# A minibinder series against CheW

The target was the chemotaxis protein CheW from Holophagaceae. The site consisted mainly of strands, with neighbouring loops and a stretch of helix, and the binder was a helical minibinder of 63 residues. Every structure and binding effect described here was predicted by computation, not measured.

Target sequence: MTQFATFNVGDHLFGLDILRVREIIRVSSITPVPRSDAHLRGLINLRGQIVTILDLAVRLGQQARPVKDSSHIVILKHGAGAQDKGNGGGQDILGLLVDAIGDVVEADVALAEAPPANLSGAEERFLSGVLKTDAGLLVLLNLQELMTTG

Starting binder sequence: SLMIDMRKFRFRMHKKYATLSEDKRGQIGELLSAFMGEGPRNPEELRALQAEYRNKMERVRNQ

In silico complex, binder last:
């Protein structure tokens, strides 16, 4: 059984292993990075550490939208996802910009099924599966693919 | 199990204190790391630890 941290992006509930979550913050100012990919919302300074903020909606193929009062950043533990070897020093930390934080959901990841076609327009490589839960359909993220360039 | 409940508590506390200042969130994180290192043997001990750490975290918020 796996415990999933869950959060909303658009009309869907997404999740990832709760053990990958370092901390959660309400959105404040995010420093844009010029000429970056559209899904890179920018950077924040978290107690002296630079955190790269991935706009999860945009990464999943949804339209860019303004930050809401309910918007949060899910800060991931070091090493959660693809390693950034070419961009310099040390400890790249990833944060996911999401529309709202959900509850913890416990489910058996072995029961995950392939995602339906056209799930929010998202490329299948970004999703590792879907689970039917008491809270509805839970869409599981593939963190390693979310981190890749392109 | 008790470990599952501890993980849920940690996540919920990070969510609860998400609006605090950066320094205070750091202190919350240290308290939650210490909480995860506790070894409650039964649900009664776990509930007591949760209450103890809730009080510690509230003191951080109010400082």
């Amino acid at each position: 059984m796996t415990q999933f941290a869950t959060f909303n992006v658009g009309d869907h509930l997404f999740g990832l292993d709760i053990l990958r979550v370092r901390e959660i913050i309400r959105v404040s100012s995010i420093t844009p990075v010029p000429r970056s990919d559209a899904h890179l919302r920018g950077l924040i300074n978290l107690r002296g550490q630079i955190v790269t903020i991935l706009d999860l909606a945009v990464r999943l193929g949804q339209q860019a939208r303004p930050v809401k009062d309910s918007s949060h950043i899910v800060i991931l533990k070091h090493g959660a996802g693809a390693q950034d070897k070419g961009n310099g020093g040390g400890q790249d930390i990833l944060g996911l910009l999401v529309d709202a934080i959900g509850d913890v959901v416990e489910a058996d990841v072995a029961l995950a099924e392939a995602p339906p076609a056209n799930l929010s327009g998202a490329e299948e490589r970004f999703l590792s599966g879907v689970l039917k839960t008491d809270a509805g359909l839970l869409v599981l993220l593939n963190l390693q693919e979310l981190m890749t360039t392109g | 199990s008790l470990m599952i409940d501890m993980r849920k508590f940690r996540f919920r506390m990070h969510k609860k204190y998400a609006t605090l200042s950066e320094d205070k969130r750091g202190q919350i994180g240290e308290l939650l790391s210490a909480f995860m290192g506790e070894g409650p043997r039964n649900p009664e001990e776990l509930r007591a630890l949760q209450a103890e750490y809730r009080n510690k975290m509230e003191r951080v918020r109010n400082q």

In the starting model, binder helix 1 lay across a nonpolar patch around target Ile18, Ile24 and Val104. The following loop ran beside target Ile25 and Arg26, and helix 2 reached target Leu46 and Arg47. Each mutant was built on the running best, initially the starting binder, and compared with it.

## Helix 1 over the nonpolar patch

The first substitution, p.Lys15Arg, changed a binder lysine that rested against target Ile101. When introduced into this binder, it was predicted to impair binding severely. No reliable bound arrangement emerged. Since the charge was conserved, the broad guanidinium group may have fitted less well than the slender lysine.

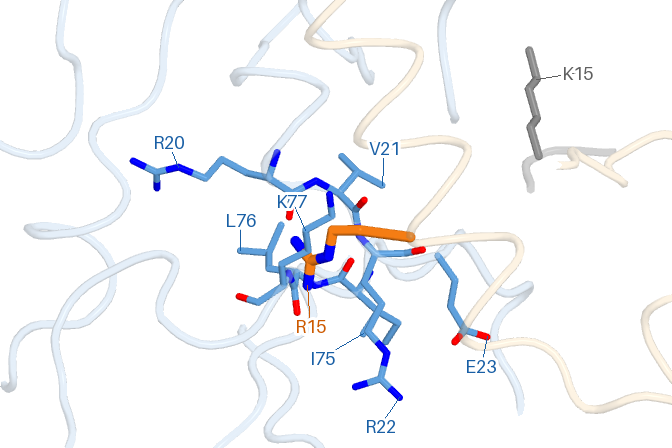
Binder p.Lys15Arg laid onto the earlier pose, with the old side chain in gray, the new one in orange and target residues, including Val21, Arg22 and Glu23, in blue. Dashes in these pictures mark polar contacts in a single prediction; the discussion ignores those that don't recur across predictions.

In p.Phe11Val, valine replaced a helix 1 ring that sat among target Ala5, Ile18, Ile24, Ile101 and Val104. With it in place, the binder was predicted to fall far short of the running best. The mutant could not be placed with confidence. Valine, although hydrophobic, was probably too small to span the patch.

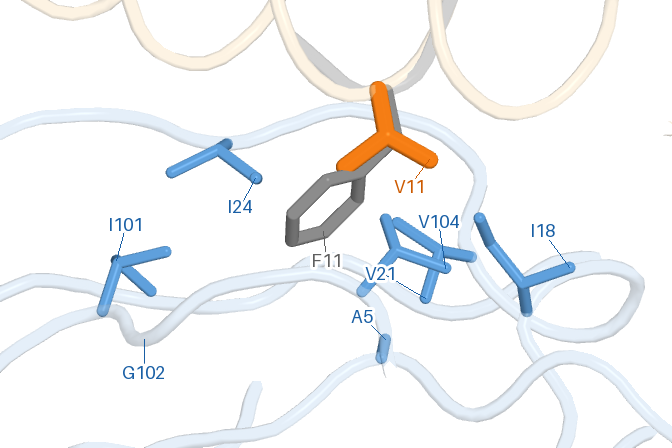
Binder p.Phe11Val laid onto the earlier pose, with target Ala5, Ile18, Ile24, Ile101 and Val104.

## The two ends of the interface

On helix 2, p.Glu22Trp replaced a glutamate that lay against target Leu46 and Arg47 and formed hydrogen bonds with Arg47 involving the backbone of each residue. Adding it to the binder was expected to make binding much weaker. The modelled complex was too uncertain to interpret, but a bulky indole seemed a poor substitute for an acid beside an arginine.

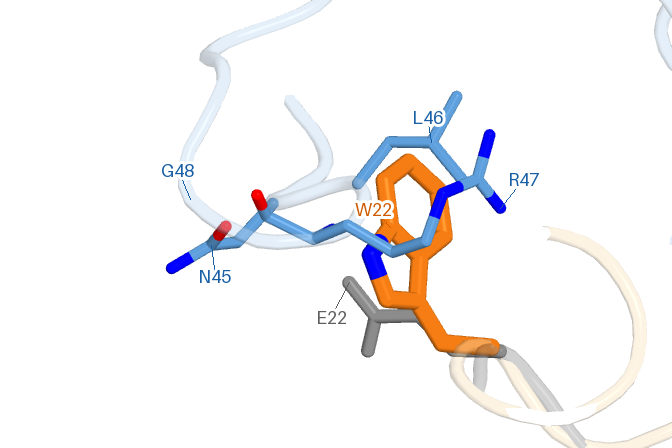
Binder p.Glu22Trp laid onto the earlier pose, with target Asn45 through Gly48.

Also on helix 2, p.Arg25Met removed an arginine that formed a salt bridge with target Glu23, touched Ile25 and sat near the like charge of Arg47. Once introduced, it greatly impaired computed binding. No dependable pose was obtained. Losing the salt bridge probably cost more than any relief of repulsion could repay.

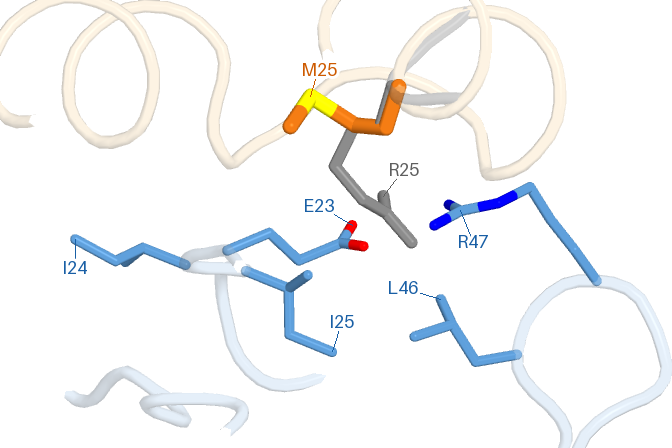
Binder p.Arg25Met laid onto the earlier pose, with target Glu23, Ile25 and Arg47.

At the other end, p.Ile4Thr altered an early helix 1 residue that leaned on target Gln3. With threonine in place, the binder was predicted to underperform the running best by a wide margin. Its position on the target became uncertain. The modest original contact did not explain so large an effect, though reduced hydrophobicity may have contributed.

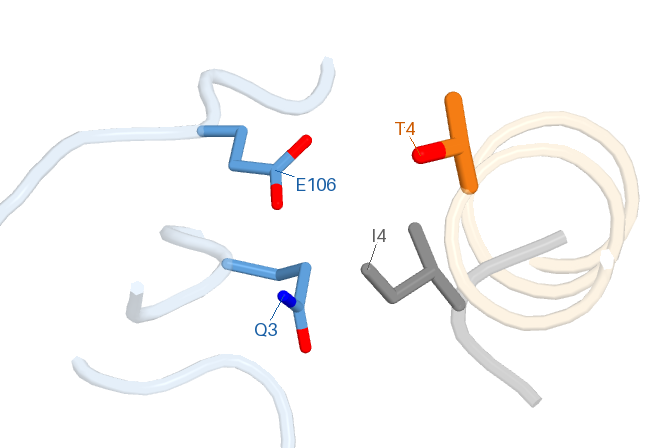
Binder p.Ile4Thr laid onto the earlier pose, with target Gln3 and Glu106.

The substitution p.Glu22Asp shortened the helix 2 acid beside target Leu46 and Arg47 by one methylene. Adding it was expected to make binding much tighter, and this mutant became the running best. Binder Asp22 kept the packing and hydrogen bonds and gained a salt bridge with target Arg47, although it also lay near the like charge of target Glu23. The shorter side chain apparently held its carboxylate in a better place to pair with the arginine.

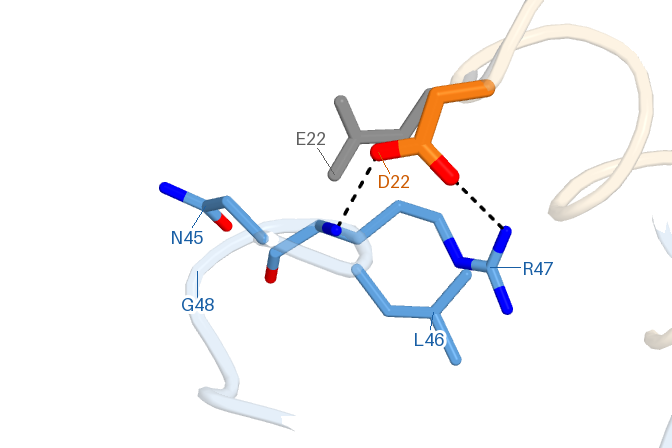
Binder p.Glu22Asp with target Asn45, Leu46, Arg47 and Gly48.

## Along the target strand from Arg22 to Arg26

With Asp22 carried forward, p.His14Leu replaced a helix 1 histidine that hydrogen-bonded to the backbone of target Arg22 and contacted Glu23 and Ile24. In this binder, the substitution was predicted to impair binding sharply. No trustworthy complex resulted. A leucine side chain cannot form hydrogen bonds, so it may have left the target backbone without a partner.

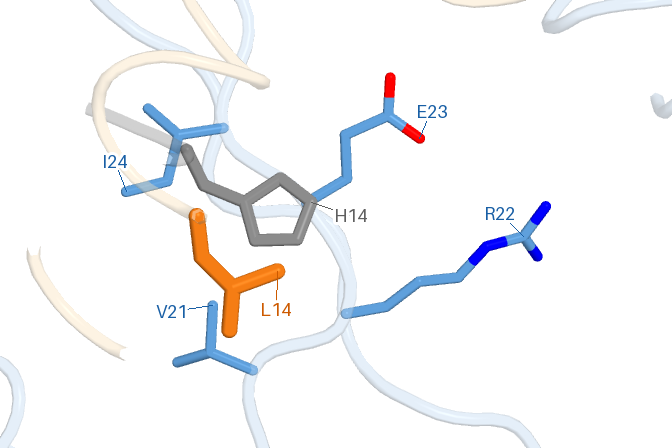
Binder p.His14Leu laid onto the earlier pose, with target Arg22, Glu23 and Ile24.

In the binder loop, p.Ala18Leu enlarged a residue that nestled against target Ile24 and Ile25 and shared a backbone-to-backbone hydrogen bond with Arg26. With leucine there, the binder was computed to trail the running best by far. Its placement was unresolved. The larger side chain probably could not fit where the two backbones approached so closely.

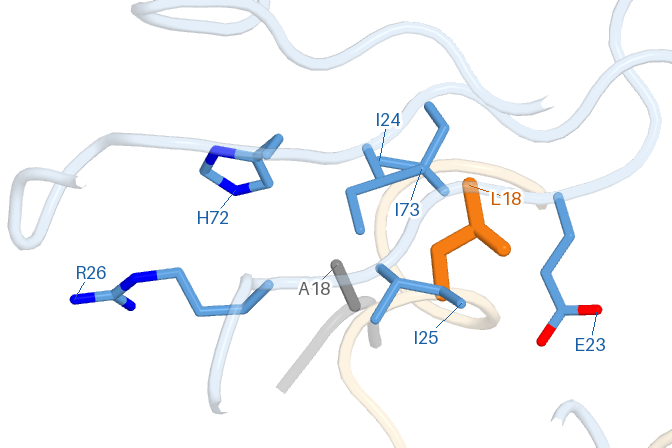
Binder p.Ala18Leu laid onto the earlier pose, with target Ile24, Ile25, Arg26 and His72.

Next along the loop, p.Thr19Asp changed a threonine that rested on target Arg26. Adding it to the binder was expected to tighten binding, and it joined Asp22 in the running best. Binder Asp19 still lay against Arg26, with no new salt bridge evident. General attraction between the acid and the arginine was a plausible reason, but the contacts alone did not account for the gain.

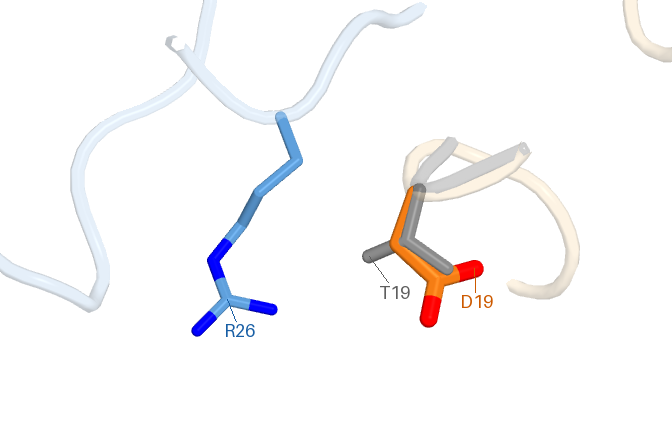
Binder p.Thr19Asp with target Arg26.

## Around the rim of the site

On helix 2, p.Asp22Val removed the aspartate that contacted target Leu46 and held Arg47 through packing, hydrogen bonds and a salt bridge. When introduced, it strongly impaired modelled binding. Binder Val22 still touched Arg47 and bonded to it through its own backbone, but the salt bridge, the bond to the target backbone and the Leu46 contact were gone. The position appeared to need a well-placed carboxylate, and compactness alone was not enough.

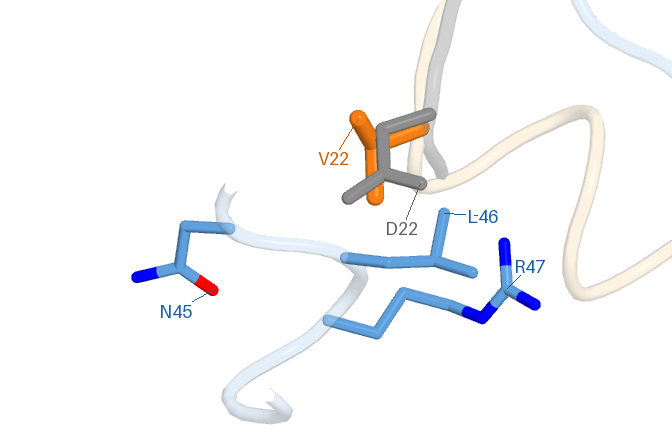
Binder p.Asp22Val with target Asn45, Leu46 and Arg47.

On helix 1, p.Lys8Arg exchanged a lysine that, in the running best, lay on target Val104 and formed a salt bridge with Glu106. With arginine in place, the binder roughly matched the running best in predicted binding, and lysine was retained. Binder Arg8 made the same contacts, while the backbone of binder Ile4 gained a hydrogen bond to target Gln3. Either basic side chain seemed to fit.

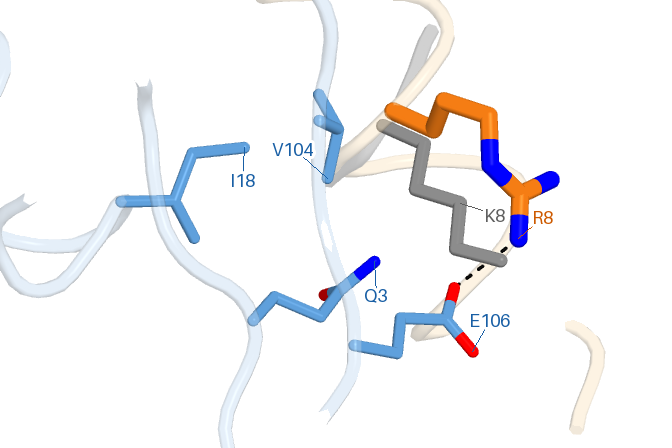
Binder p.Lys8Arg with target Gln3, Val104 and Glu106.

The substitution p.Ala18Val put a branched side chain at the loop position that touched target Ile24 and Ile25 and paired with the Arg26 backbone. Adding it was expected to make binding weaker. Valine kept both isoleucine contacts but lost the backbone hydrogen bond, and binder His14 lost contact with target Ile24. A new salt bridge from binder Asp19 to target Arg26 did not compensate. The extra bulk probably eased the loop away from the strand.

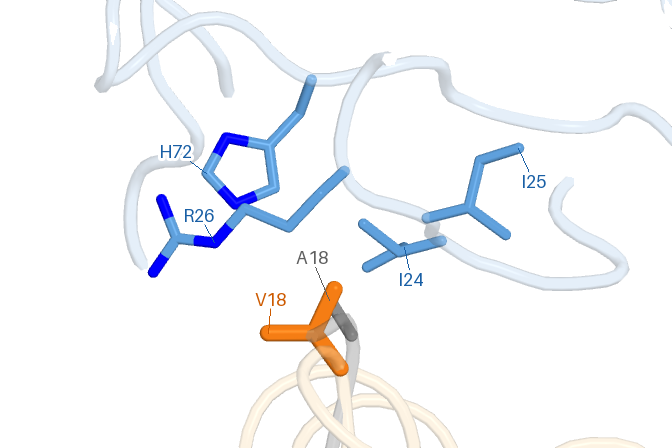
Binder p.Ala18Val with target Ile24, Ile25, Arg26 and His72.

## The binding face of helix 1

In p.Ile4Leu, the binder isoleucine against target Gln3 was exchanged for its isomer. When introduced into this binder, the substitution had no appreciable effect on predicted binding and was not kept. Leucine preserved the contact and added a hydrogen bond from its backbone to Gln3. The exact branching of this nonpolar side chain seemed unimportant.

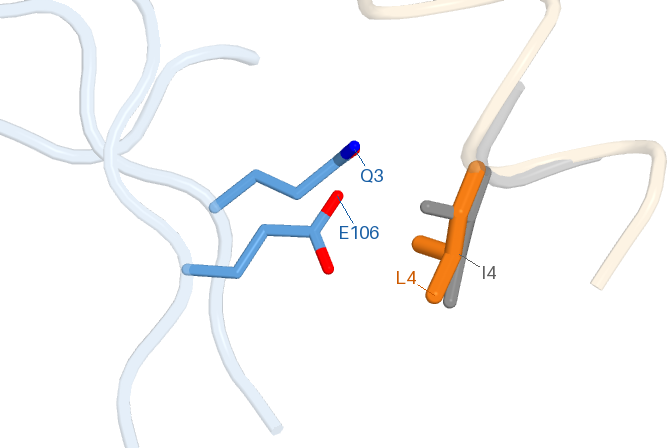
Binder p.Ile4Leu with target Gln3 and Glu106.

The mutant p.Phe11Arg replaced the ring seated among target Ala5, Ile18, Ile24, Ile101 and Val104. With arginine there, the binder was predicted to perform far below the running best. No convincing bound pose was found. Arginine had the length that valine lacked, but burying its charge among nonpolar residues was probably costly.

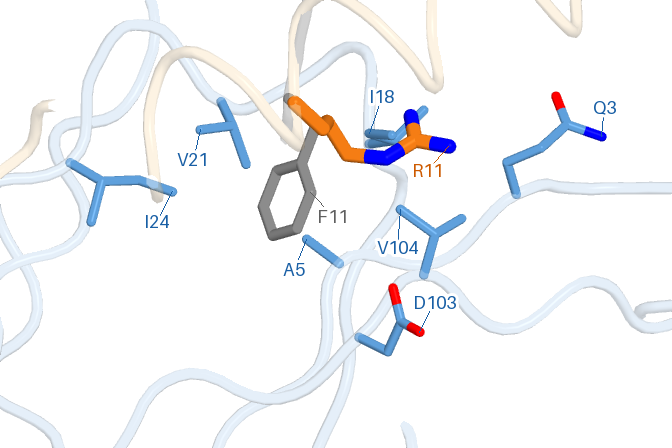
Binder p.Phe11Arg laid onto the earlier pose, with target Ala5, Ile18, Ile24 and Val104.

With p.Lys8Ile, a nonpolar residue replaced the lysine that contacted target Val104 and paired with Glu106. Adding it was expected to leave binding about the same, so the running best stood. Binder Ile8 touched target Gln3 and Val104 without the salt bridge, and binder Phe11 lost contact with target Ile18. Either the charge pair contributed little or the new packing offset its loss.

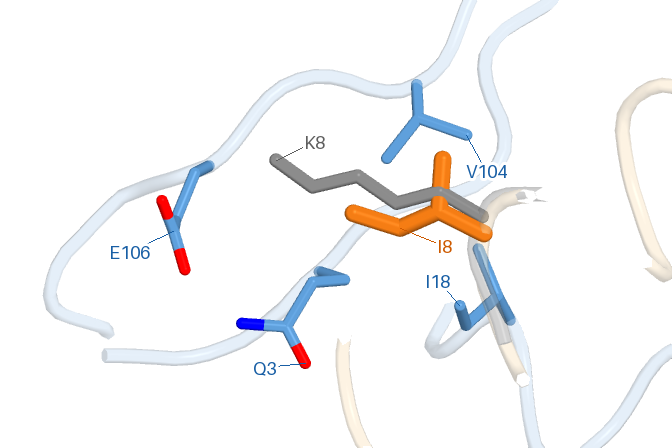
Binder p.Lys8Ile with target Gln3, Ile18, Val104 and Glu106.

The substitution p.Lys15Ile removed a lysine that lay along target Ile101 and, in the running best, hydrogen-bonded to the Gly102 backbone. Once introduced, it severely impaired computed binding. The binder adopted a different pose, with Ile15 against target Ile18 and Val21. Together with the arginine result, this suggested that lysine's slim reach and terminal amine helped set the binder's position.

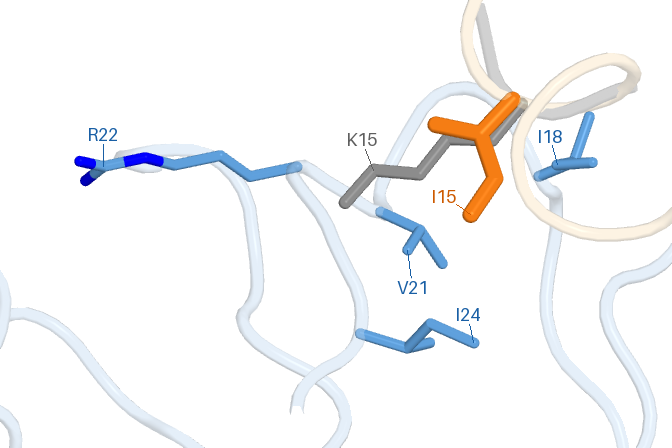
Binder p.Lys15Ile, with the old binder laid onto the new pose, beside target Ile18, Val21, Arg22 and Ile24.

In p.Ile4Val, the side chain touching target Gln3 was trimmed by one carbon. With valine in place, the binder was predicted to be about level with the running best, which kept isoleucine. The Gln3 contact persisted. Because valine resembles threonine in shape, polarity seemed a likelier cause of the threonine result than size, although that mutant had been built on the starting binder.

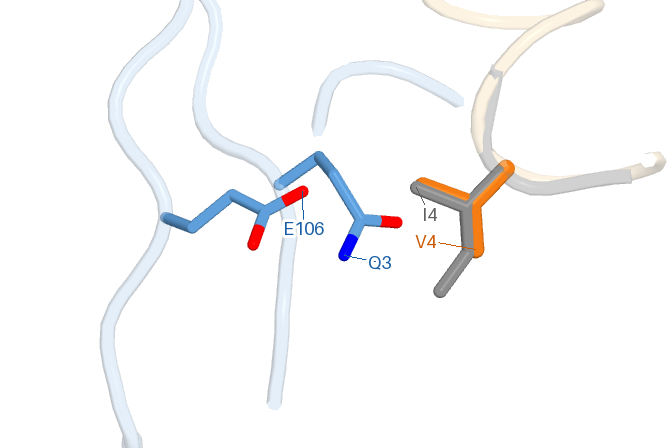
Binder p.Ile4Val with target Gln3 and Glu106.

The mutant p.Arg10Gln replaced an arginine that hydrogen-bonded to the backbone of target Val21 and Arg22, near the like charge of Lys77. Adding this substitution was expected to weaken binding greatly. Binder Gln10 made no lasting contact with the target. Glutamine was probably too short to reach the backbone groups that the guanidinium had engaged.

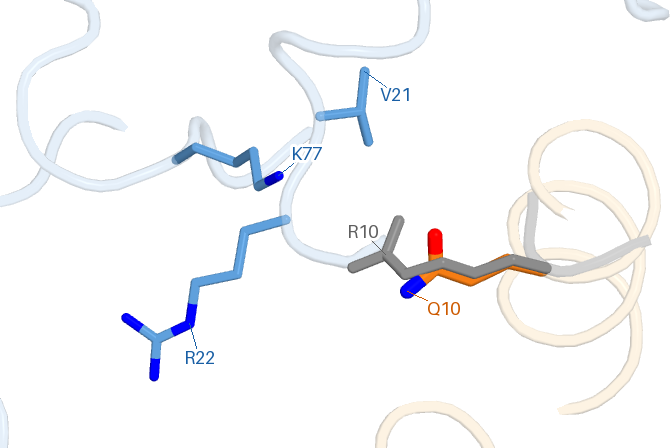
Binder p.Arg10Gln with target Val21, Arg22 and Lys77.

In p.Arg7Val, valine replaced an arginine that rested on target Leu19. When introduced into this binder, it was predicted to impair binding heavily. Binder Val7 touched both target Ile18 and Leu19, while binder Lys8 lost its salt bridge with target Glu106. These changes did not readily explain the result, since p.Lys8Ile had shed that bridge at no evident cost. Valine's lower helix propensity may have played a part.

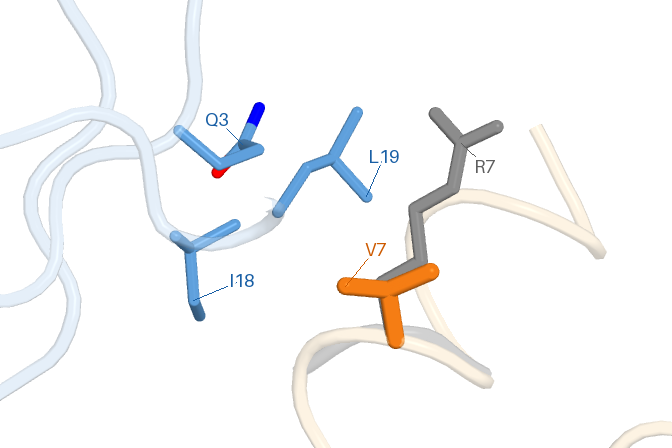
Binder p.Arg7Val with target Gln3, Ile18 and Leu19.

## The interface as a whole

The best design of the series was p.Thr19Asp/p.Glu22Asp, which was predicted to bind far better than the starting binder and had a confidently modelled interface.

Final binder sequence: SLMIDMRKFRFRMHKKYADLSDDKRGQIGELLSAFMGEGPRNPEELRALQAEYRNKMERVRNQ

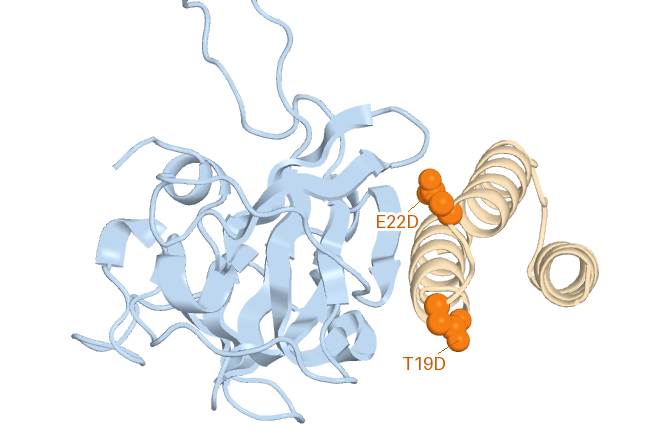
The whole final complex, with the target in pale blue, the binder in pale orange and the side chains changed by p.Thr19Asp/p.Glu22Asp as orange spheres.

The predictions favored a hydrophobic anchor surrounded by well-placed polar groups. Binder Phe11 covered the patch formed by target Ala5, Ile18, Ile24, Ile101 and Val104, where neither a small nonpolar side chain nor a charged one could stand in. Binder Arg10 and His14 hydrogen-bonded to the target backbone around Val21 and Arg22, and binder Lys15 did so at Gly102. Even arginine was a poor replacement for that lysine. Binder Arg7 was preferred over valine, for less clear reasons.

In the loop and helix 2, the predictions favored a small residue at binder position 18, apparently to let the backbones pair, and charges complementary to the target's. Binder Asp19 lay beside target Arg26, and binder Arg25 paired with target Glu23. At binder position 22, facing target Arg47, the short acid aspartate gave the largest predicted gain.

There was more freedom at binder position 4, which accepted isoleucine, leucine or valine but was sensitive to threonine, and at position 8, which accepted lysine, arginine or isoleucine. The predictions argued against shrinking or charging the anchor, crowding the loop at position 18, and giving up the side chains that reached the target backbone or paired with target Glu23 and Arg47.